Biochemist: The target is a helix-turn-helix domain-containing protein from Xanthomonas oryzae.

Target sequence: MGRPAKPLVVSADDRVQLESMARSQSLPAALSRRAQMILRMADGEPQTAIAHRYGVSRPTVTLWRTRYRERGIAGLHNELKPGRPRTTR

Starting nanobody sequence: QVQLVESGGGLVQAGGSLRLSCVVSGSFSSNYEVGWYRQAPGKQRELVAAIYSSGFTIYVDSVKGRFTISKDNAKKTVYLQMNSLKPEDTADYFCNLRNLDGGDDEVWGQGTQVTVSS

In silico complex, binder last:
């Protein structure tokens, strides 16, 4: 018996754009996947389930939730960050 | 080699408009992203807007509704139309191209200064 999952707050405008990104076959797969994660969090899916579904770590899911909360959709973009290379699968 | 040249910066009064251009030369992937970034004195470079080869666009919240990124494939040019400019938009503006097919190539232009006076 736990509390229900806390849905991530996503505006109606952002949801429309995120759904478009999630369906896109022309965007980078990583960007589309991040949009899918945000939508699932908005629908209340637990971060552990999302991590399992996409084959990523829980901290990775938390990263994208935090980025989205801080910067909206632009937070899902891989901005240049000096001195911090990233490796992803 | 891929080179990016920005132009269109200048001095403009608050409420005014500028159109920045980023001309891309050389050979690059058909799957790419071009981003406009800006850097104000003493601050880190930040994303402003990005456009993908597919035409998809992303904007940061502070410029939504004021700035428009677009591209002209025939001229290999990416534009940033900047309307309703504010003094806080004052910065050096850079374009950046990223190859999305791997190869880890990212290229920066040398920048164009935008100054918005109050």
């Amino acid at each position: 018996m736990g509390r229900p999952a806390k849905p991530l707050v996503v505006s109606a405008d952002d949801r429309v754009q995120l759904e478009s990104m999630a369906r896109s076959q022309s965007l980078p797969a990583a960007l589309s996947r991040r949009a899918q994660m945000i939508l699932r969090m908005a629908d209340g899916e637990p971060q552990t389930a999302i991590a399992h579904r996409y084959g990523v770590s829980r901290p990775t899911v938390t990263l994208w939730r935090t980025r989205y909360r801080e910067r909206g959709i632009a937070g899902l973009h891989n901005e240049l960050k000096p001195g911090r290379p990233r490796t992803t699968r | 080699q891929v080179q990016l040249v920005e132009s269109g910066g200048g001095l403009v009064q608050a409420g005014g408009s500028l159109r920045l251009s980023c001309v891309v030369s050389g050979s690059f992937s058909s799957n790419y992203e071009v981003g406009w970034y800006r850097q104000a004195p003493g601050k880190q470079r930040e994303l402003v807007a990005a456009i993908y080869s597919s035409g998809f666009t992303i904007y940061v919240d502070s410029v939504k509704g004021r700035f428009t990124i677009s591209k002209d494939n025939a001229k290999k040019t990416v534009y940033l139309q900047m309307n309703s400019l504010k003094p806080e938009d004052t910065a050096d503006y850079f374009c950046n191209l990223r190859n999305l097919d791997g190869g880890d190539d990212e290229v920066w232009g040398q920048g164009t200064q935008v100054t918005v006076s109050s």

Structural biologist: Every structure and outcome here comes from comparing computer predictions of the interface, not from measurement.

Biochemist: Numbering sequentially along each chain, the first candidate swaps the binder's V to M at position 34, N to S at 99 and E to D at 106. None of the old residues steadily contacts the target. What happens?

Structural biologist: It ranks about level with the starting design, which remains the current lead. The replacements make no steady contact either, probably explaining the tie. Elsewhere, binder D61 comes near the similarly charged target D14.

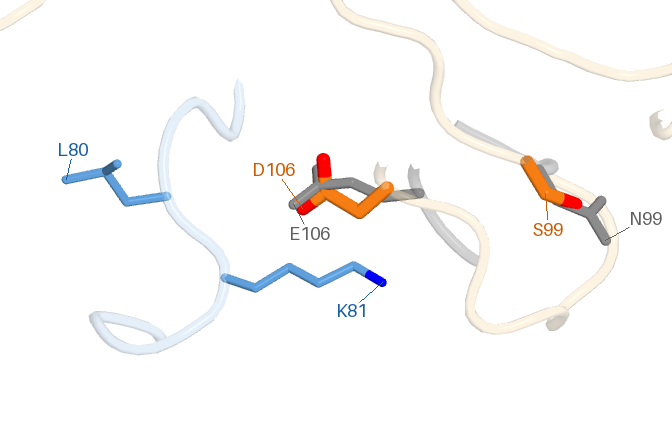
E to D at 106 and N to S at 99 near target L80 and K81, with old side chains gray, new ones orange and target residues blue. Here and below, any dashes link polar atoms that lie close in one sampled model; only those that persist from model to model count as bonds in the text.

Biochemist: Next come I to V at position 58, R to F at 98 and L to N at 100. I58 rests against target A74, R98 grazes target H77, N78 and E79, and L100 lies on target P28.

Structural biologist: This is a poorer predicted binder, with no reliable placement on the target. Trimming one hydrophobic contact and making another polar could hurt, as could losing the arginine, but the effects can't be separated.

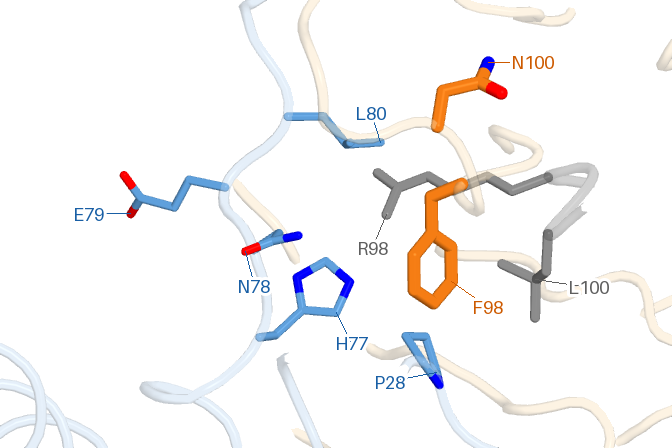
R to F at 98 and L to N at 100, with target P28, H77, N78, E79 and L80.

Biochemist: What about E to D at position 106 alone, where the glutamate has no steady partner?

Structural biologist: Predicted affinity hardly moves, so the swap is left behind. The pose shifts and binder W108 meets target P85, but D106 still has no steady partner, so its shorter reach seems unimportant.

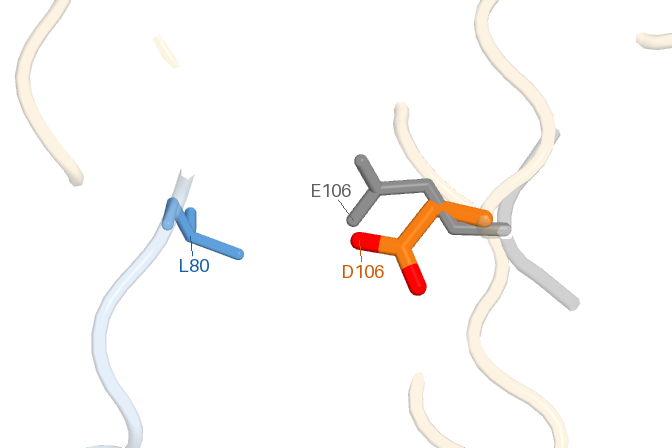
E to D at 106, with target L80.

Biochemist: And L to H at position 100, the CDR3 residue lying on target P28?

Structural biologist: The ranking is essentially unchanged, and leucine stays. Histidine covers P28 too, and its flat ring is plausibly an adequate surface for proline despite being more polar.

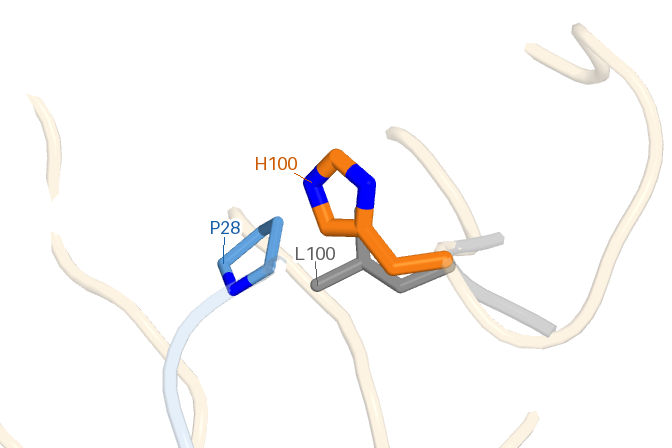
L to H at 100, with target P28.

Biochemist: In CDR2, serine hydrogen-bonds to target S26. What does S to H at position 54 do?

Structural biologist: The computed effect is neutral, so the current lead stands. Histidine leans against S26 without the hydrogen bond, suggesting that the bond is dispensable or the new contact offsets it.

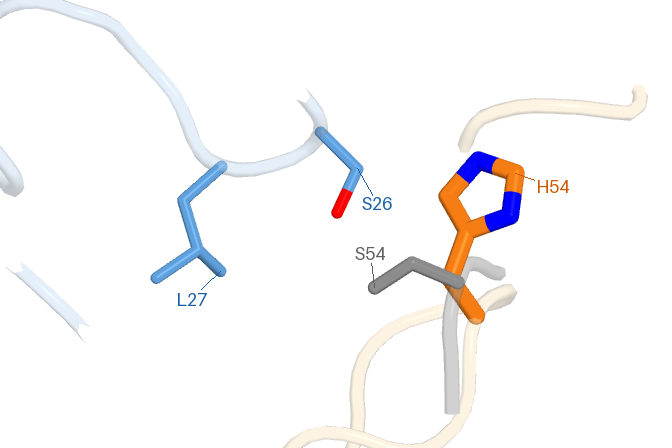
S to H at 54, with target S26 and L27.

Biochemist: Now Y to F at position 52, F to I at 56 and E to D at 106. Y52 sits against target L27, P28 and L31, F56 against target Q17, M21 and L27, and E106 has no steady contact.

Structural biologist: Predicted affinity rises, and all three swaps enter the current lead. F52 keeps the tyrosine's partners, I56 holds M21 and L27 but gives up Q17, and D106 brushes target K81. Binder N31 also gains a hydrogen bond to the backbone of target S26. Purely hydrophobic side chains may fit this nonpolar patch well, though this candidate alone can't assign the credit.

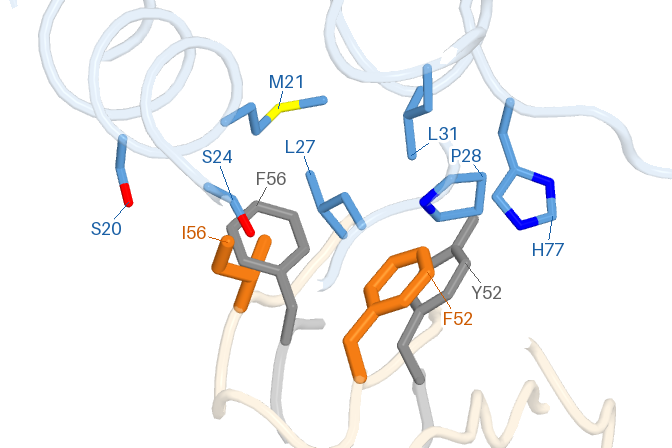
Y to F at 52 and F to I at 56, with target S20, M21, S24, L27, P28, L31 and H77.

Biochemist: How about A to T at position 50? The alanine only skims target H77.

Structural biologist: That ranks higher and is carried forward. Threonine also only skims H77, but binder I58 now reaches target I73. The larger, branched side chain may adjust how its neighbors sit, since its own contact doesn't explain the gain.

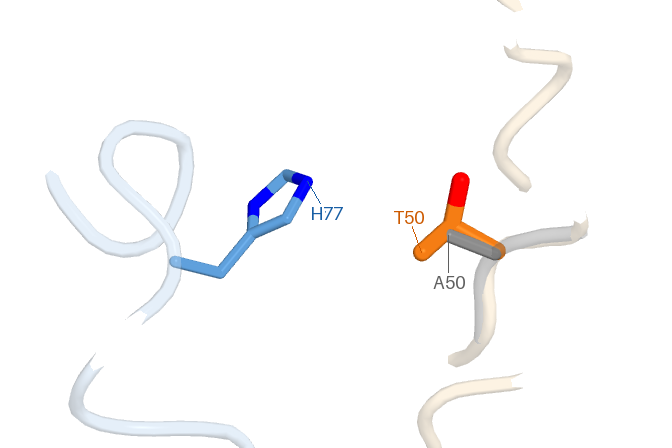
A to T at 50 with target H77, the old binder laid onto the new pose.

Biochemist: Then N to D at position 31, I to V at 56 and I to F at 58. In the current lead, N31 just grazes target S26, I56 contacts target M21 and L27, and I58 contacts target I73 and A74.

Structural biologist: The candidate is expected to be a much weaker binder and is dropped. No dependable pose emerges. Valine might underfill its site, phenylalanine might crowd its own, or the added charge might be unwelcome, but none can be singled out.

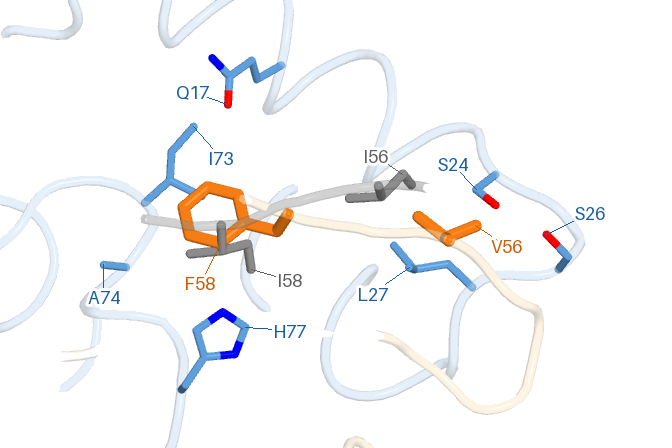
I to F at 58 and I to V at 56, with target Q17, S24, S26, L27, I73, A74 and H77.

Biochemist: What follows from F to L at position 52, where the ring meets target L27, P28 and L31?

Structural biologist: Predicted affinity falls sharply, so phenylalanine stays. The complex can't be placed with confidence. Leucine is hydrophobic too, so the missing ingredient is probably the broad aromatic face, which is well suited to lying against proline.

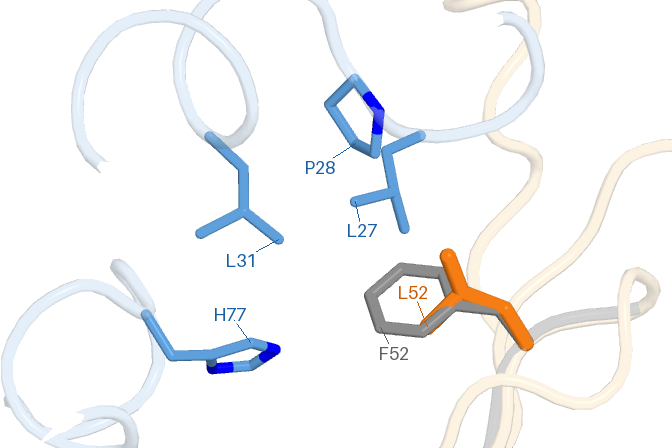
F to L at 52 with target L27, P28, L31 and H77, the variant laid onto the earlier design's pose.

Biochemist: Take S to G at position 54. By now the serine has only a glancing contact with target S26.

Structural biologist: The swap is computed to be favorable and joins the current lead. Glycine's contact with S26 is just as faint, so contacts don't account for it. Perhaps glycine lets the CDR2 turn adopt backbone angles that are less comfortable for serine or histidine.

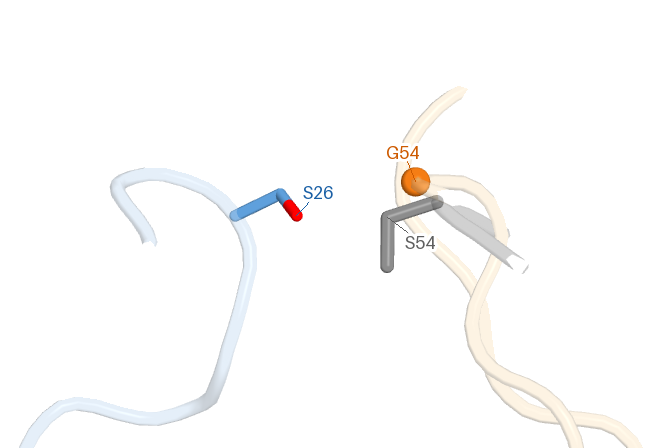
S to G at 54, with target S26.

Biochemist: In CDR1, glutamate both hydrogen-bonds to target H77 and presses against it. What about E to D at position 33?

Structural biologist: That ranks far lower, without a trustworthy pose, and glutamate is retained. Aspartate has the same charge but is a methylene shorter, so it likely can't reach the histidine with suitable geometry.

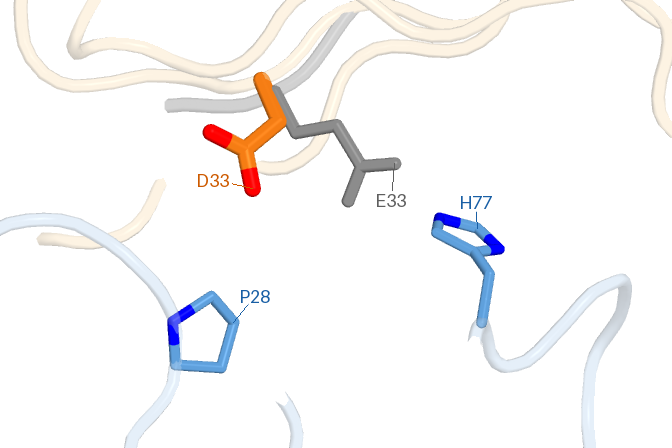
E to D at 33 with target P28 and H77, the variant laid onto the earlier design's pose.

Biochemist: And T to S at position 57, which has a backbone hydrogen bond with target Q17?

Structural biologist: It is neither a better nor a poorer predicted binder, so threonine remains. Serine preserves the bond. Because that interaction uses the backbone, the threonine's methyl group presumably adds little.

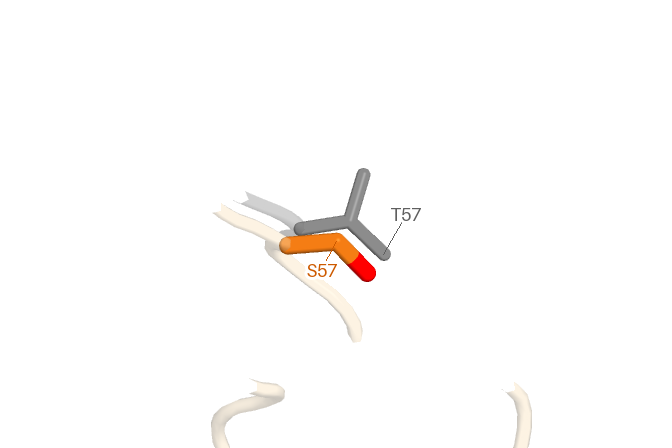
T to S at 57, with no target residue close enough to be drawn.

Biochemist: With G54 in place, how does F to L at position 52 fare? The ring still lies against target L27, P28 and L31.

Structural biologist: Again it is computed to be strongly unfavorable, and it is discarded. The pose is once more uncertain, so the nearby glycine apparently can't compensate for losing the ring.

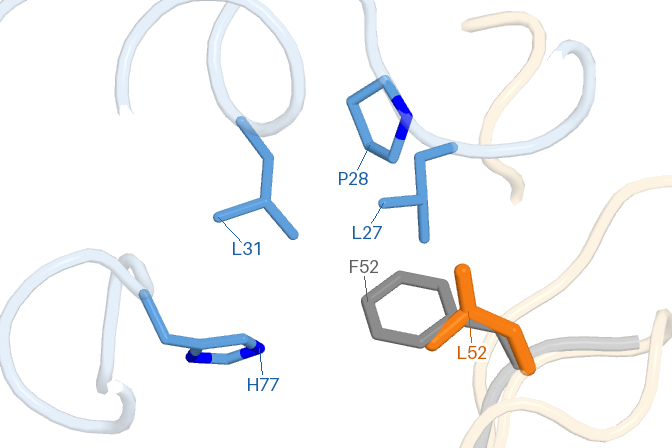
F to L at 52 with target L27, P28, L31 and H77, the variant laid onto the earlier design's pose.

Biochemist: What about F to Y at position 52, restoring the starting residue against those same partners?

Structural biologist: The two rank about equally, and the current lead keeps phenylalanine. Tyrosine contacts target L27, P28 and L31 as well. The shared ring seems to do the work, with the hydroxyl tolerated but unneeded.

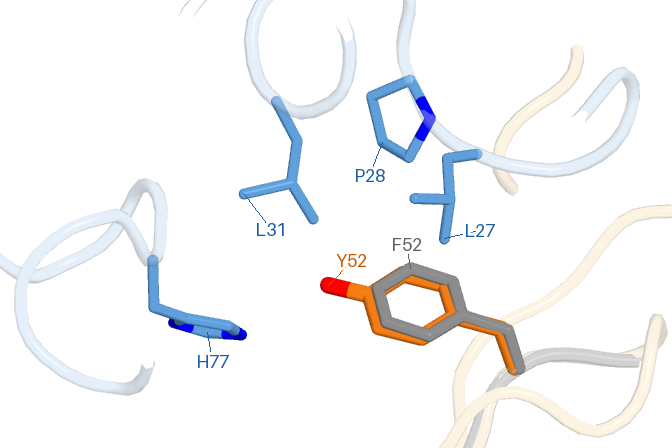
F to Y at 52, with target L27, P28, L31 and H77.

Biochemist: And F to I at position 52, facing that same patch?

Structural biologist: This is a far poorer predicted binder, with no well-defined docking, and isn't kept. Both leucine and isoleucine fare badly where phenylalanine and tyrosine do well, which points to aromatic size and shape over hydrophobicity alone.

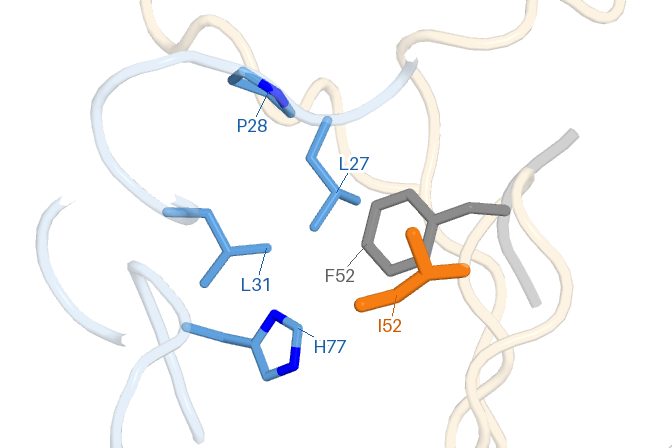
F to I at 52 with target L27, P28, L31 and H77, the variant laid onto the earlier design's pose.

Biochemist: Consider I to F at position 56, where isoleucine nestles against target M21 and L27.

Structural biologist: Predicted affinity falls, so isoleucine stays. Phenylalanine keeps those partners and regains target Q17, while binder L47 touches target E79 and binder R98 hydrogen-bonds to the backbone of target N78. Extra contacts therefore don't guarantee a higher rank, and the compact isoleucine may simply fit better. Since the swaps at 52 and 106 are each neutral when tested alone, position 56 is the likeliest source of their earlier joint gain.

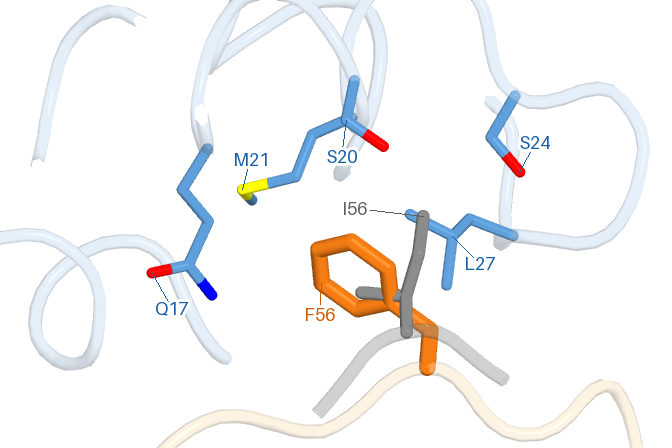
I to F at 56, with target Q17, S20, M21, S24 and L27.

Biochemist: Which design comes out best overall?

Structural biologist: The current lead, carrying A to T at position 50, Y to F at 52, S to G at 54, F to I at 56 and E to D at 106. It ranks far higher than the starting design, though its predicted interface is only moderately confident.

Final sequence: QVQLVESGGGLVQAGGSLRLSCVVSGSFSSNYEVGWYRQAPGKQRELVATIFSGGITIYVDSVKGRFTISKDNAKKTVYLQMNSLKPEDTADYFCNLRNLDGGDDDVWGQGTQVTVSS

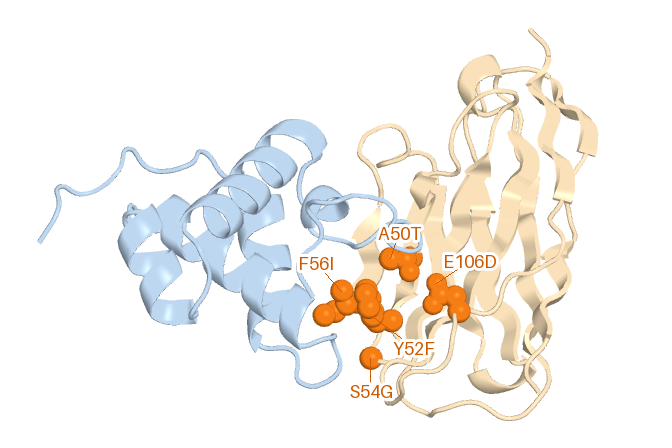
The whole final complex, with the target pale blue, the binder pale orange and side chains that differ from the start as orange spheres.

Biochemist: So what does this target want from a binder?

Structural biologist: The predictions favor hydrophobic cover from CDR2, with an aromatic ring at binder position 52 against target L27, P28 and L31, and isoleucine at 56 against target M21 and L27. They also favor glutamate at 33, long enough to hydrogen-bond to target H77, plus threonine at 50 and glycine at 54, which probably act indirectly. Position 100 accepts leucine or histidine over target P28, and 57 accepts threonine or serine, keeping its backbone bond to target Q17.

The modelled interface also has binder I58 on target I73 and A74, and from the framework, L47 on target H77, V60 on target A74 and K64 in a salt bridge with target D14. None of those binder residues is swapped alone, so their preferences remain open. The predictions argue against leucine or isoleucine at 52, aspartate at 33, phenylalanine at 56, and both of the combinations that alter 58.